Interviewer: A tryptophan, with its broad indole ring, stands out in a loop of our target, a C40 family peptidase from Nibrella. The sequence may cover just one domain, and the binder is a 71-residue minibinder.

The target: MSASVQAKPTTPHVTKFAHKYVSVRYVWGGSTPRGFDCSGFTKYCFQRFGIRLPRASWEQGKMGTPVKKEKARPGDLIFFRGKINKGSQIQHVGIITDVDRGRIRFIHSITNKGVRYDWLSVSYYQKRMLGIRRVLKV

The starting binder: MTERELLDMQFALDEARNEVIARHRAAGRPEPEEHEEDTRALMASEGPVIEIQKRYVREDLALVAELEAAQ

Computed backbone of the complex, before any changes:
Amino acid sequence: MSASVQAKPTTPHVTKFAHKYVSVRYVWGGSTPRGFDCSGFTKYCFQRFGIRLPRASWEQGKMGTPVKKEKARPGDLIFFRGKINKGSQIQHVGIITDVDRGRIRFIHSITNKGVRYDWLSVSYYQKRMLGIRRVLKV
Amino acid sequence: MTERELLDMQFALDEARNEVIARHRAAGRPEPEEHEEDTRALMASEGPVIEIQKRYVREDLALVAELEAAQ
């Protein structure tokens, strides 16, 4: 039985796959490489790996298992609220790609830049972070 | 225009999209088709990006209102 315990890779295949789409433009409503919105990008990336995410970011926020920030891993989904004065509903989503001594970086589709990396330590994202979900289970 | 202003517009676009999806889901209707042609044109034009994004947010909210009225 010990031979069935898999060592977890340092960089999951989904994060390497997502990297291929860096700079692909943001398209409102997009869910293909012709252009992605935030949840279309995550849905596209995970479907390649047999994980069917729902279309809306707030629905994706109900998938998998909740993960504390301290236990985040590459491949986890990270979720953000909208405007601070509009409540705490999930409005944006990305894929965590790097966790190093508490520093979290994620890849996501964003207007003006398309698919790009950003750091959770940036105040804008830190103030809006709502939670992390793990959908990769083997 | 500042990085913060760009991010605020991005999140407004995300909110509008989520609202459209939520309205379709609640009504038992299919998810709305992608509006990629309009956004593709926007991304190909660097000059008017912000004004077009503002227009899209306004138009998407109007679409949601139309969908609500159709129920």

What kind of evidence do we have?

Designer: All structures and binding effects here are model predictions, not experimental findings.

Interviewer: The first step pairs D38F with T39I in the binder's second helix. What do Asp38 and Thr39 touch?

Designer: That is unclear, because the start has no reliable pose. With both mutations it ranks far higher and becomes the running best. Phe38 lies against the target's Trp28, Gly29 and Arg55, and Ile39 also meets Trp28. Covering the indole with nonpolar side chains probably helps, though neither mutation can take the credit alone.

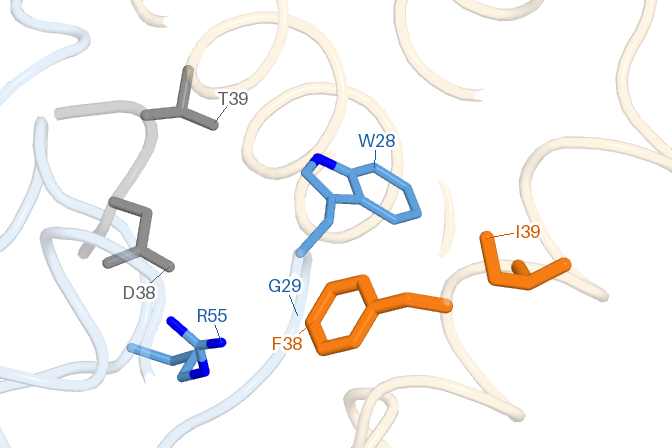
D38F and T39I near the target's Trp28, Gly29 and Arg55, with the old binder laid onto the new pose, old side chains gray, new ones orange and target residues blue. In every panel, a dashed line is a polar contact in that particular model; the discussion ignores those that don't recur across predictions.

Interviewer: What about E34D? The binder's Glu34, in a loop, hydrogen-bonds to the target's Ser31.

Designer: It ranks about the same, so Glu34 stays. The shorter aspartate loses that bond and only grazes the target's Gly29, suggesting the bond is worth little.

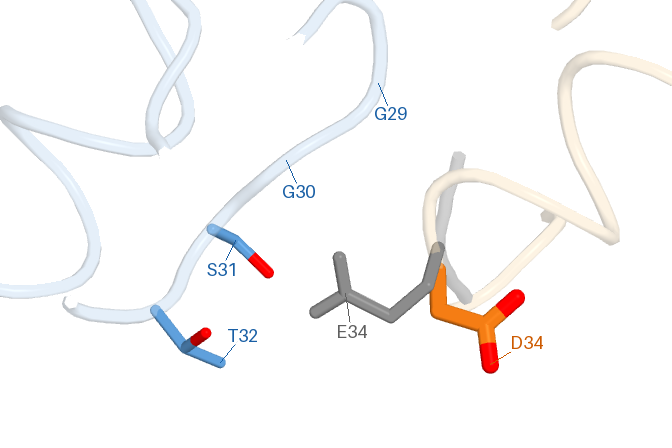
E34D beside the target's Gly29, Gly30, Ser31 and Thr32.

Interviewer: L42I changes a leucine in the second helix that rests on the target's Trp28.

Designer: Predicted binding is essentially unchanged, and the mutation is not kept. Isoleucine reaches Trp28 too, so either nonpolar shape seems to serve.

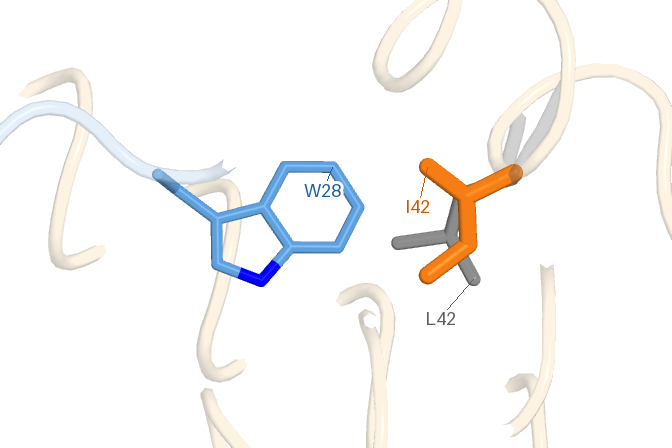
L42I with the target's Trp28.

Interviewer: Next is N18R, in the first helix. Asn18 hydrogen-bonds to the target's Gln91 and to Ser57, backbone included, and leans on Trp58.

Designer: This is a far poorer predicted binder, with no dependable pose left. A long, charged arginine may not fit where the compact amide makes its bonds.

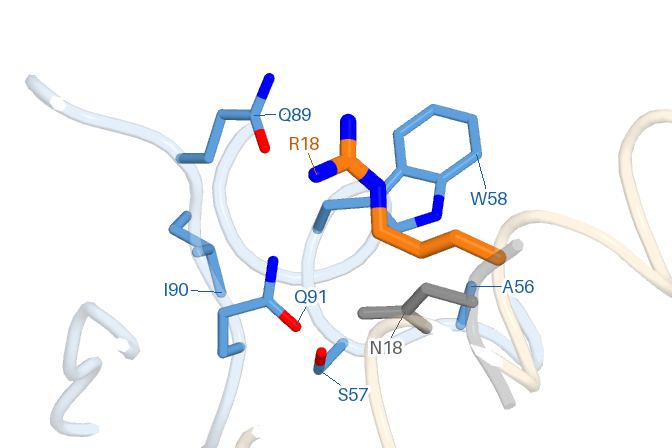
N18R among the target's Ala56, Ser57, Trp58 and Gln91.

Interviewer: And R4F? Arg4, early in that helix, touches the target's Tyr124 and sits near its Arg128, a like charge.

Designer: The ranking hardly moves, and Arg4 remains. Phenylalanine keeps the Tyr124 contact and removes the positive charge, so any repulsion there is probably minor.

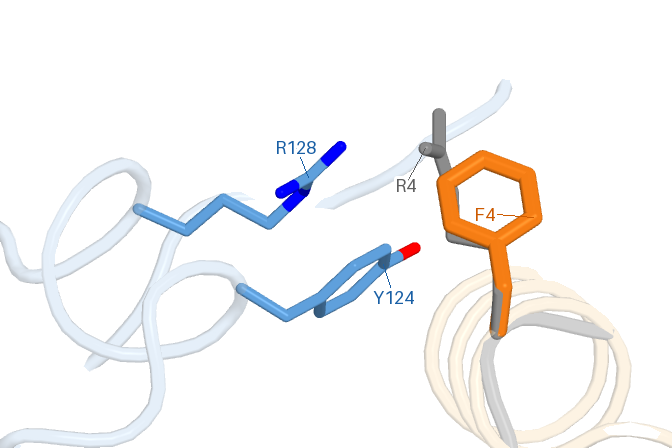
R4F near the target's Tyr124 and Arg128.

Interviewer: A turn along comes L7S. Leu7 nestles against the target's Tyr124 and Tyr125, and its backbone hydrogen-bonds to Tyr124.

Designer: That is expected to reduce affinity. Serine keeps the backbone bond and still touches Tyr124, but loses Tyr125. The binder's Arg4 and Asp8 also lose packing against Tyr124. These rings seem to need a larger nonpolar partner.

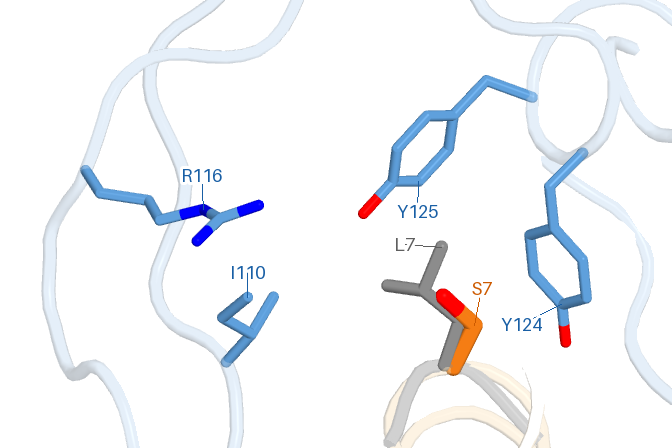
L7S with the target's Ile110, Arg116, Tyr124 and Tyr125.

Interviewer: V57A is in the binder's third helix, where Val57 touches the target's Trp28.

Designer: It is predicted to bind much worse. Alanine makes no lasting contact with the target. Removing just two methyl groups probably leaves a gap beside the indole, and may loosen the binder's own packing.

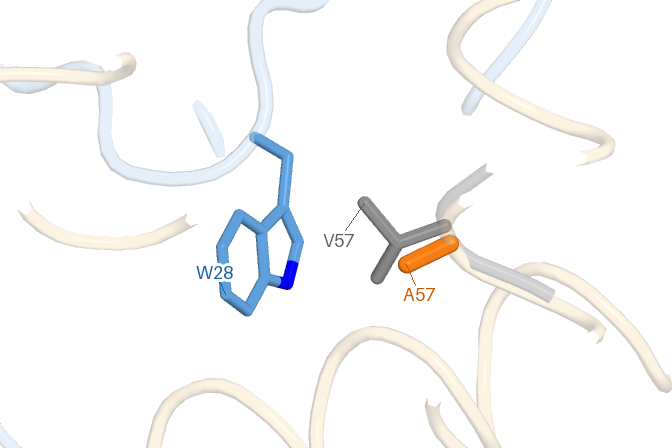
V57A with the target's Trp28.

Interviewer: Now R4T with Q10I, both in the first helix. Arg4 is on the target's Tyr124, near Arg128. Gln10 contacts the target's Tyr26, His92 and Ile110, and hydrogen-bonds to the Thr111 backbone.

Designer: The pair ranks lower. Thr4 scarcely reaches Tyr124, while Ile10 touches Ile110 and Thr111 but gives up Tyr26, His92 and the hydrogen bond. I suspect the lost amide, since position 4 tolerates phenylalanine, but threonine is much smaller and could contribute too.

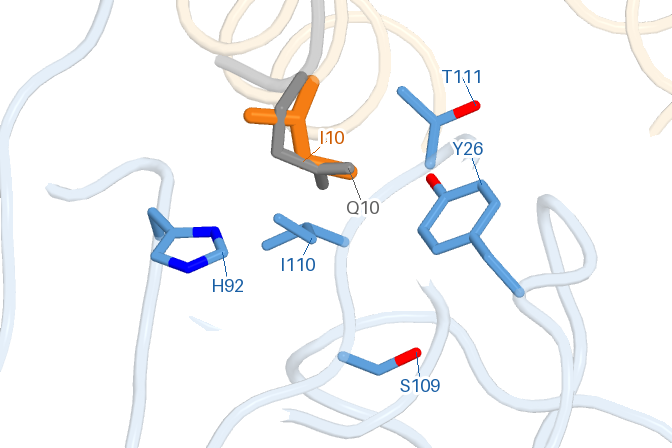
Q10I among the target's Tyr26, His92, Ile110 and Thr111.

Interviewer: What happens with D60Y? Asp60, in the third helix, lies against the target's Tyr26 and hydrogen-bonds to its Thr111.

Designer: The mutation is expected to enhance affinity, and it joins Phe38 and Ile39 in the running best. Tyr60 gives up the Thr111 bond, but contacts both Tyr26 and Trp28 and hydrogen-bonds to the Trp28 backbone. A ring with a hydroxyl plausibly suits this aromatic patch and its available backbone better than a carboxylate does.

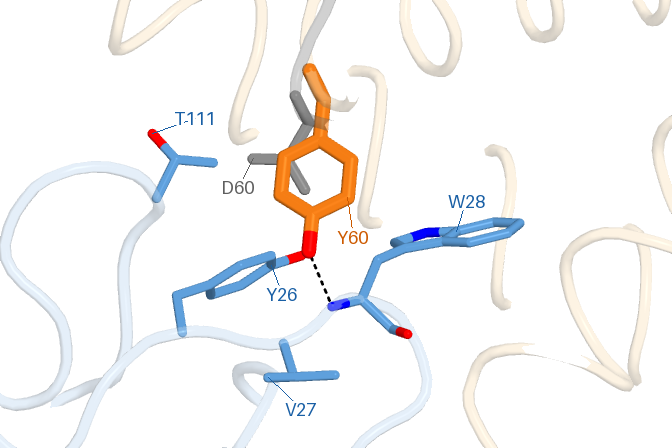
D60Y beside the target's Tyr26, Val27, Trp28 and Thr111.

Interviewer: E33P replaces a loop glutamate that just brushes the target's Gly29 and Ser31.

Designer: It ranks level with the running best and is set aside. Proline has no stable target contact, but there is little to lose, and the loop apparently accepts its rigidity.

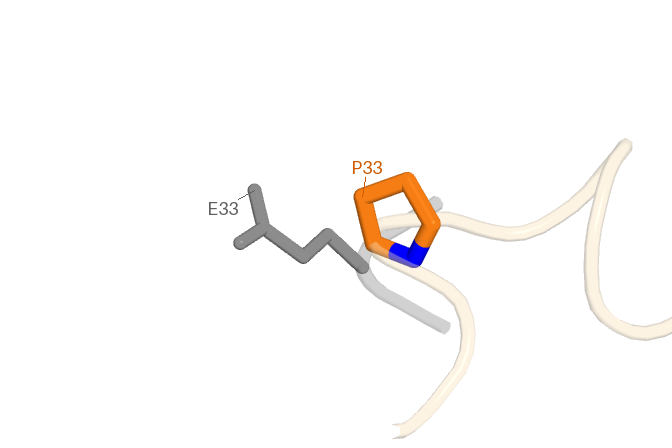
E33P, with no target residue near enough to draw.

Interviewer: Then A12P and N18E together, in the first helix. Ala12 touches the target's Lys83 and Ile84, while Asn18 has its bonds to Ser57 and Gln91 and its contact with Trp58.

Designer: They are predicted to impair binding severely. The pose shifts and Pro12 loses hold of the target. Glu18 touches Ala56 and hydrogen-bonds to Ser57 and the Trp58 backbone, but no longer to Gln91. The binder's Glu3, Arg4 and Leu7 also lose interactions. Proline may distort the helix, or the longer glutamate may displace it; this step cannot separate the two.

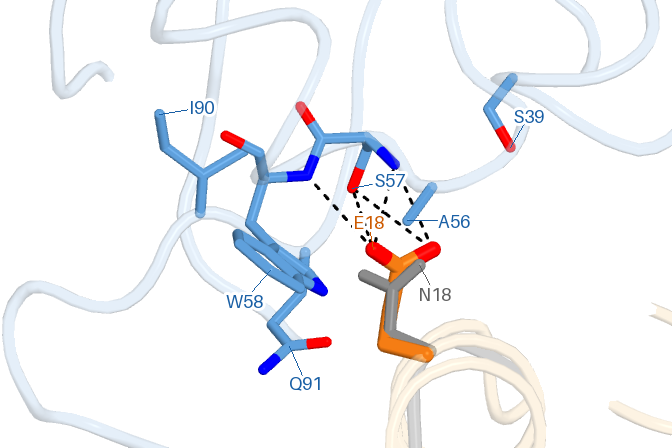
N18E near the target's Ala56, Ser57, Trp58 and Gln91.

Interviewer: E3D shortens Glu3, which forms a salt bridge from the start of the first helix to the target's Arg116.

Designer: Expected affinity is about the same, and Glu3 stays. Aspartate makes no persistent contact, so the bridge seems dispensable, as ion pairs at an interface's edge often are.

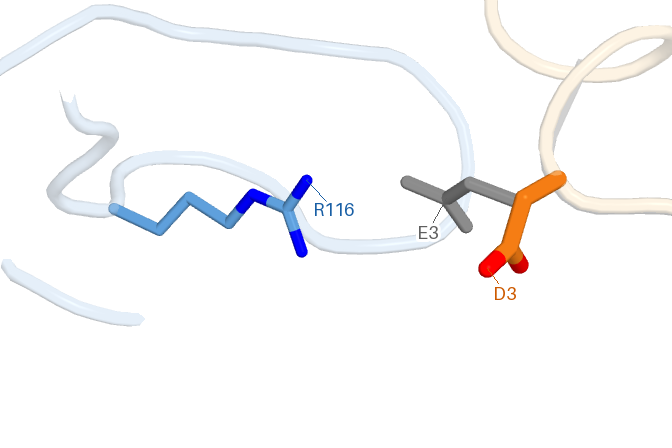
E3D with the target's Arg116.

Interviewer: How about L7M with E34N? Leu7 is against the target's Tyr124 and Tyr125, and Glu34 by now only skims its Gly29.

Designer: This is an equally good predicted binder, and neither mutation is carried forward. Met7 keeps both tyrosines and the backbone bond, while Asn34 stays marginal. Set beside serine, methionine supports the idea that position 7 needs nonpolar bulk.

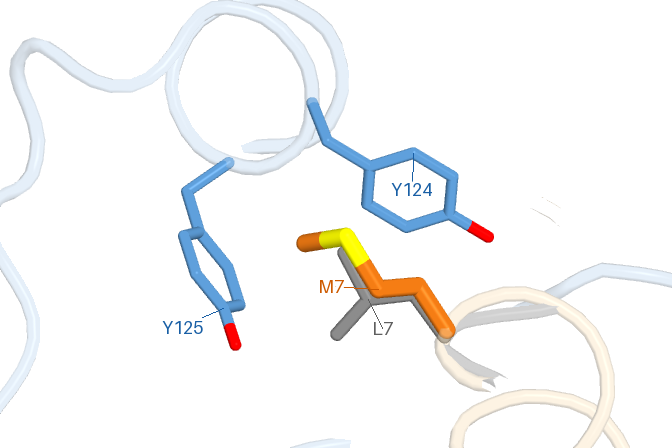
L7M with the target's Tyr124 and Tyr125.

Interviewer: E15D is midway along the first helix. Glu15 touches the target's Ile84, Asn85 and Gln91, and hydrogen-bonds to the backbone of Ile84 and Asn85.

Designer: No real change in predicted binding, so Glu15 is retained. Aspartate keeps those backbone bonds and adds bonds to the Lys83 backbone and Gln91. The target's loop seems to accept a carboxylate at either length, and extra bonds need not mean a gain.

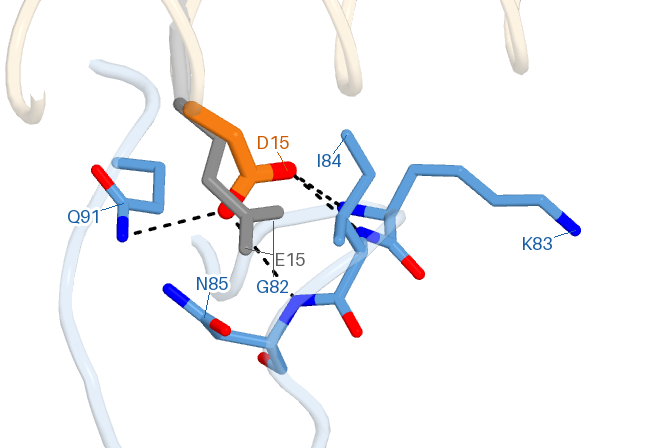
E15D beside the target's Gly82, Lys83, Ile84, Asn85 and Gln91.

Interviewer: And R17L, in the same helix? Arg17 lies on the target's Trp28, forms a salt bridge with its Asp37 and hydrogen-bonds to its Ser39, close to its positive Arg55.

Designer: It ranks much the same, and Arg17 stays. Leucine keeps only the Trp28 contact. Perhaps relief from Arg55 offsets the lost polar bonds, but the contacts don't settle it.

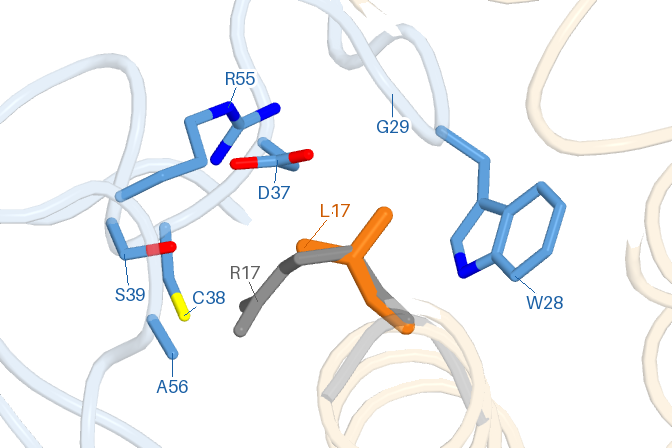
R17L among the target's Trp28, Asp37, Ser39 and Arg55.

Interviewer: I21E comes a turn later, where Ile21 rests on the target's Arg55 and Ala56.

Designer: That ranks far lower. Glu21 hardly reaches either residue and forms no salt bridge with Arg55. The binder's Asn18 also loses its bond to the Ser57 backbone. Isoleucine probably uses the arginine's hydrocarbon stem as a packing surface, so an opposite charge is no substitute.

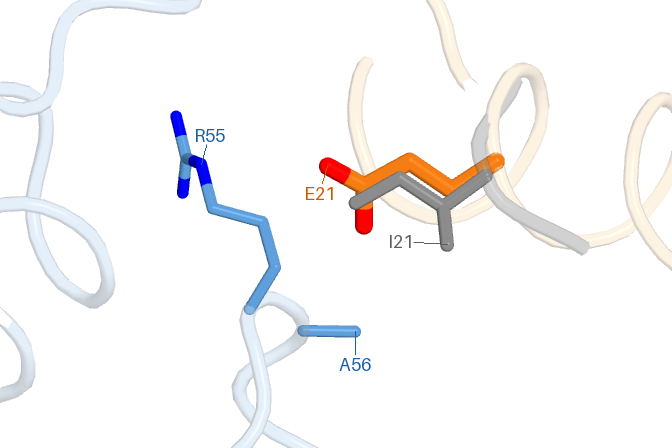
I21E with the target's Arg55 and Ala56.

Interviewer: What does N18F do to that asparagine, bonded to the target's Ser57 and Gln91 beside Trp58?

Designer: It is predicted to bind far worse. Phe18 touches Trp58 and Gln91, but its ring cannot replace the hydrogen bonds, and the binder's Ile21 comes off Arg55 and Ala56. Arginine, glutamate and phenylalanine are all larger than asparagine, which suggests a tight polar site, although the glutamate case is clouded by A12P.

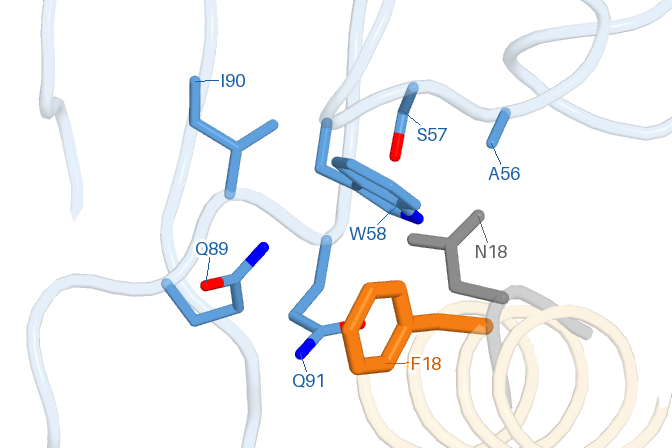
N18F among the target's Ala56, Ser57, Trp58 and Gln91.

Interviewer: Which design comes out best overall?

Designer: The one carrying D38F, T39I and D60Y. It ranks far higher than the start, and its interface is predicted with confidence.

Its sequence: MTERELLDMQFALDEARNEVIARHRAAGRPEPEEHEEFIRALMASEGPVIEIQKRYVREYLALVAELEAAQ

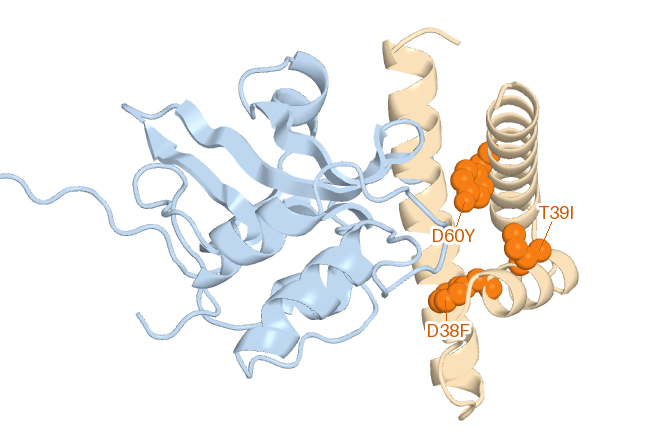
The whole final complex, with the target pale blue, the binder pale orange and the side chains that differ from the start as orange spheres.

Interviewer: So what does this target want from a binder?

Designer: The predictions favor nonpolar cover for its Trp28, supplied by the binder's Phe38, Ile39, Leu42 and Val57, with Tyr60 adding a ring and a hydrogen bond.

Along the binder's first helix, they favor leucine or methionine at 7 against the target's Tyr124 and Tyr125, a compact asparagine at 18 for Ser57 and Gln91, and nonpolar isoleucine at 21 against Arg55 and Ala56. Either acid at 15 suits the backbone around the target's Ile84, and glutamine at 10 is probably worth keeping. The binder's Phe11 and Asp14 also sit in the modelled interface, by the target's His92, but no step varies them.

Binder positions 3, 17, 33 and 34 appear forgiving, and 4 accepts phenylalanine. The predictions argue against shrinking 7 or 57, enlarging 18, putting an acid at 21 and, less certainly, placing proline at 12 within the helix.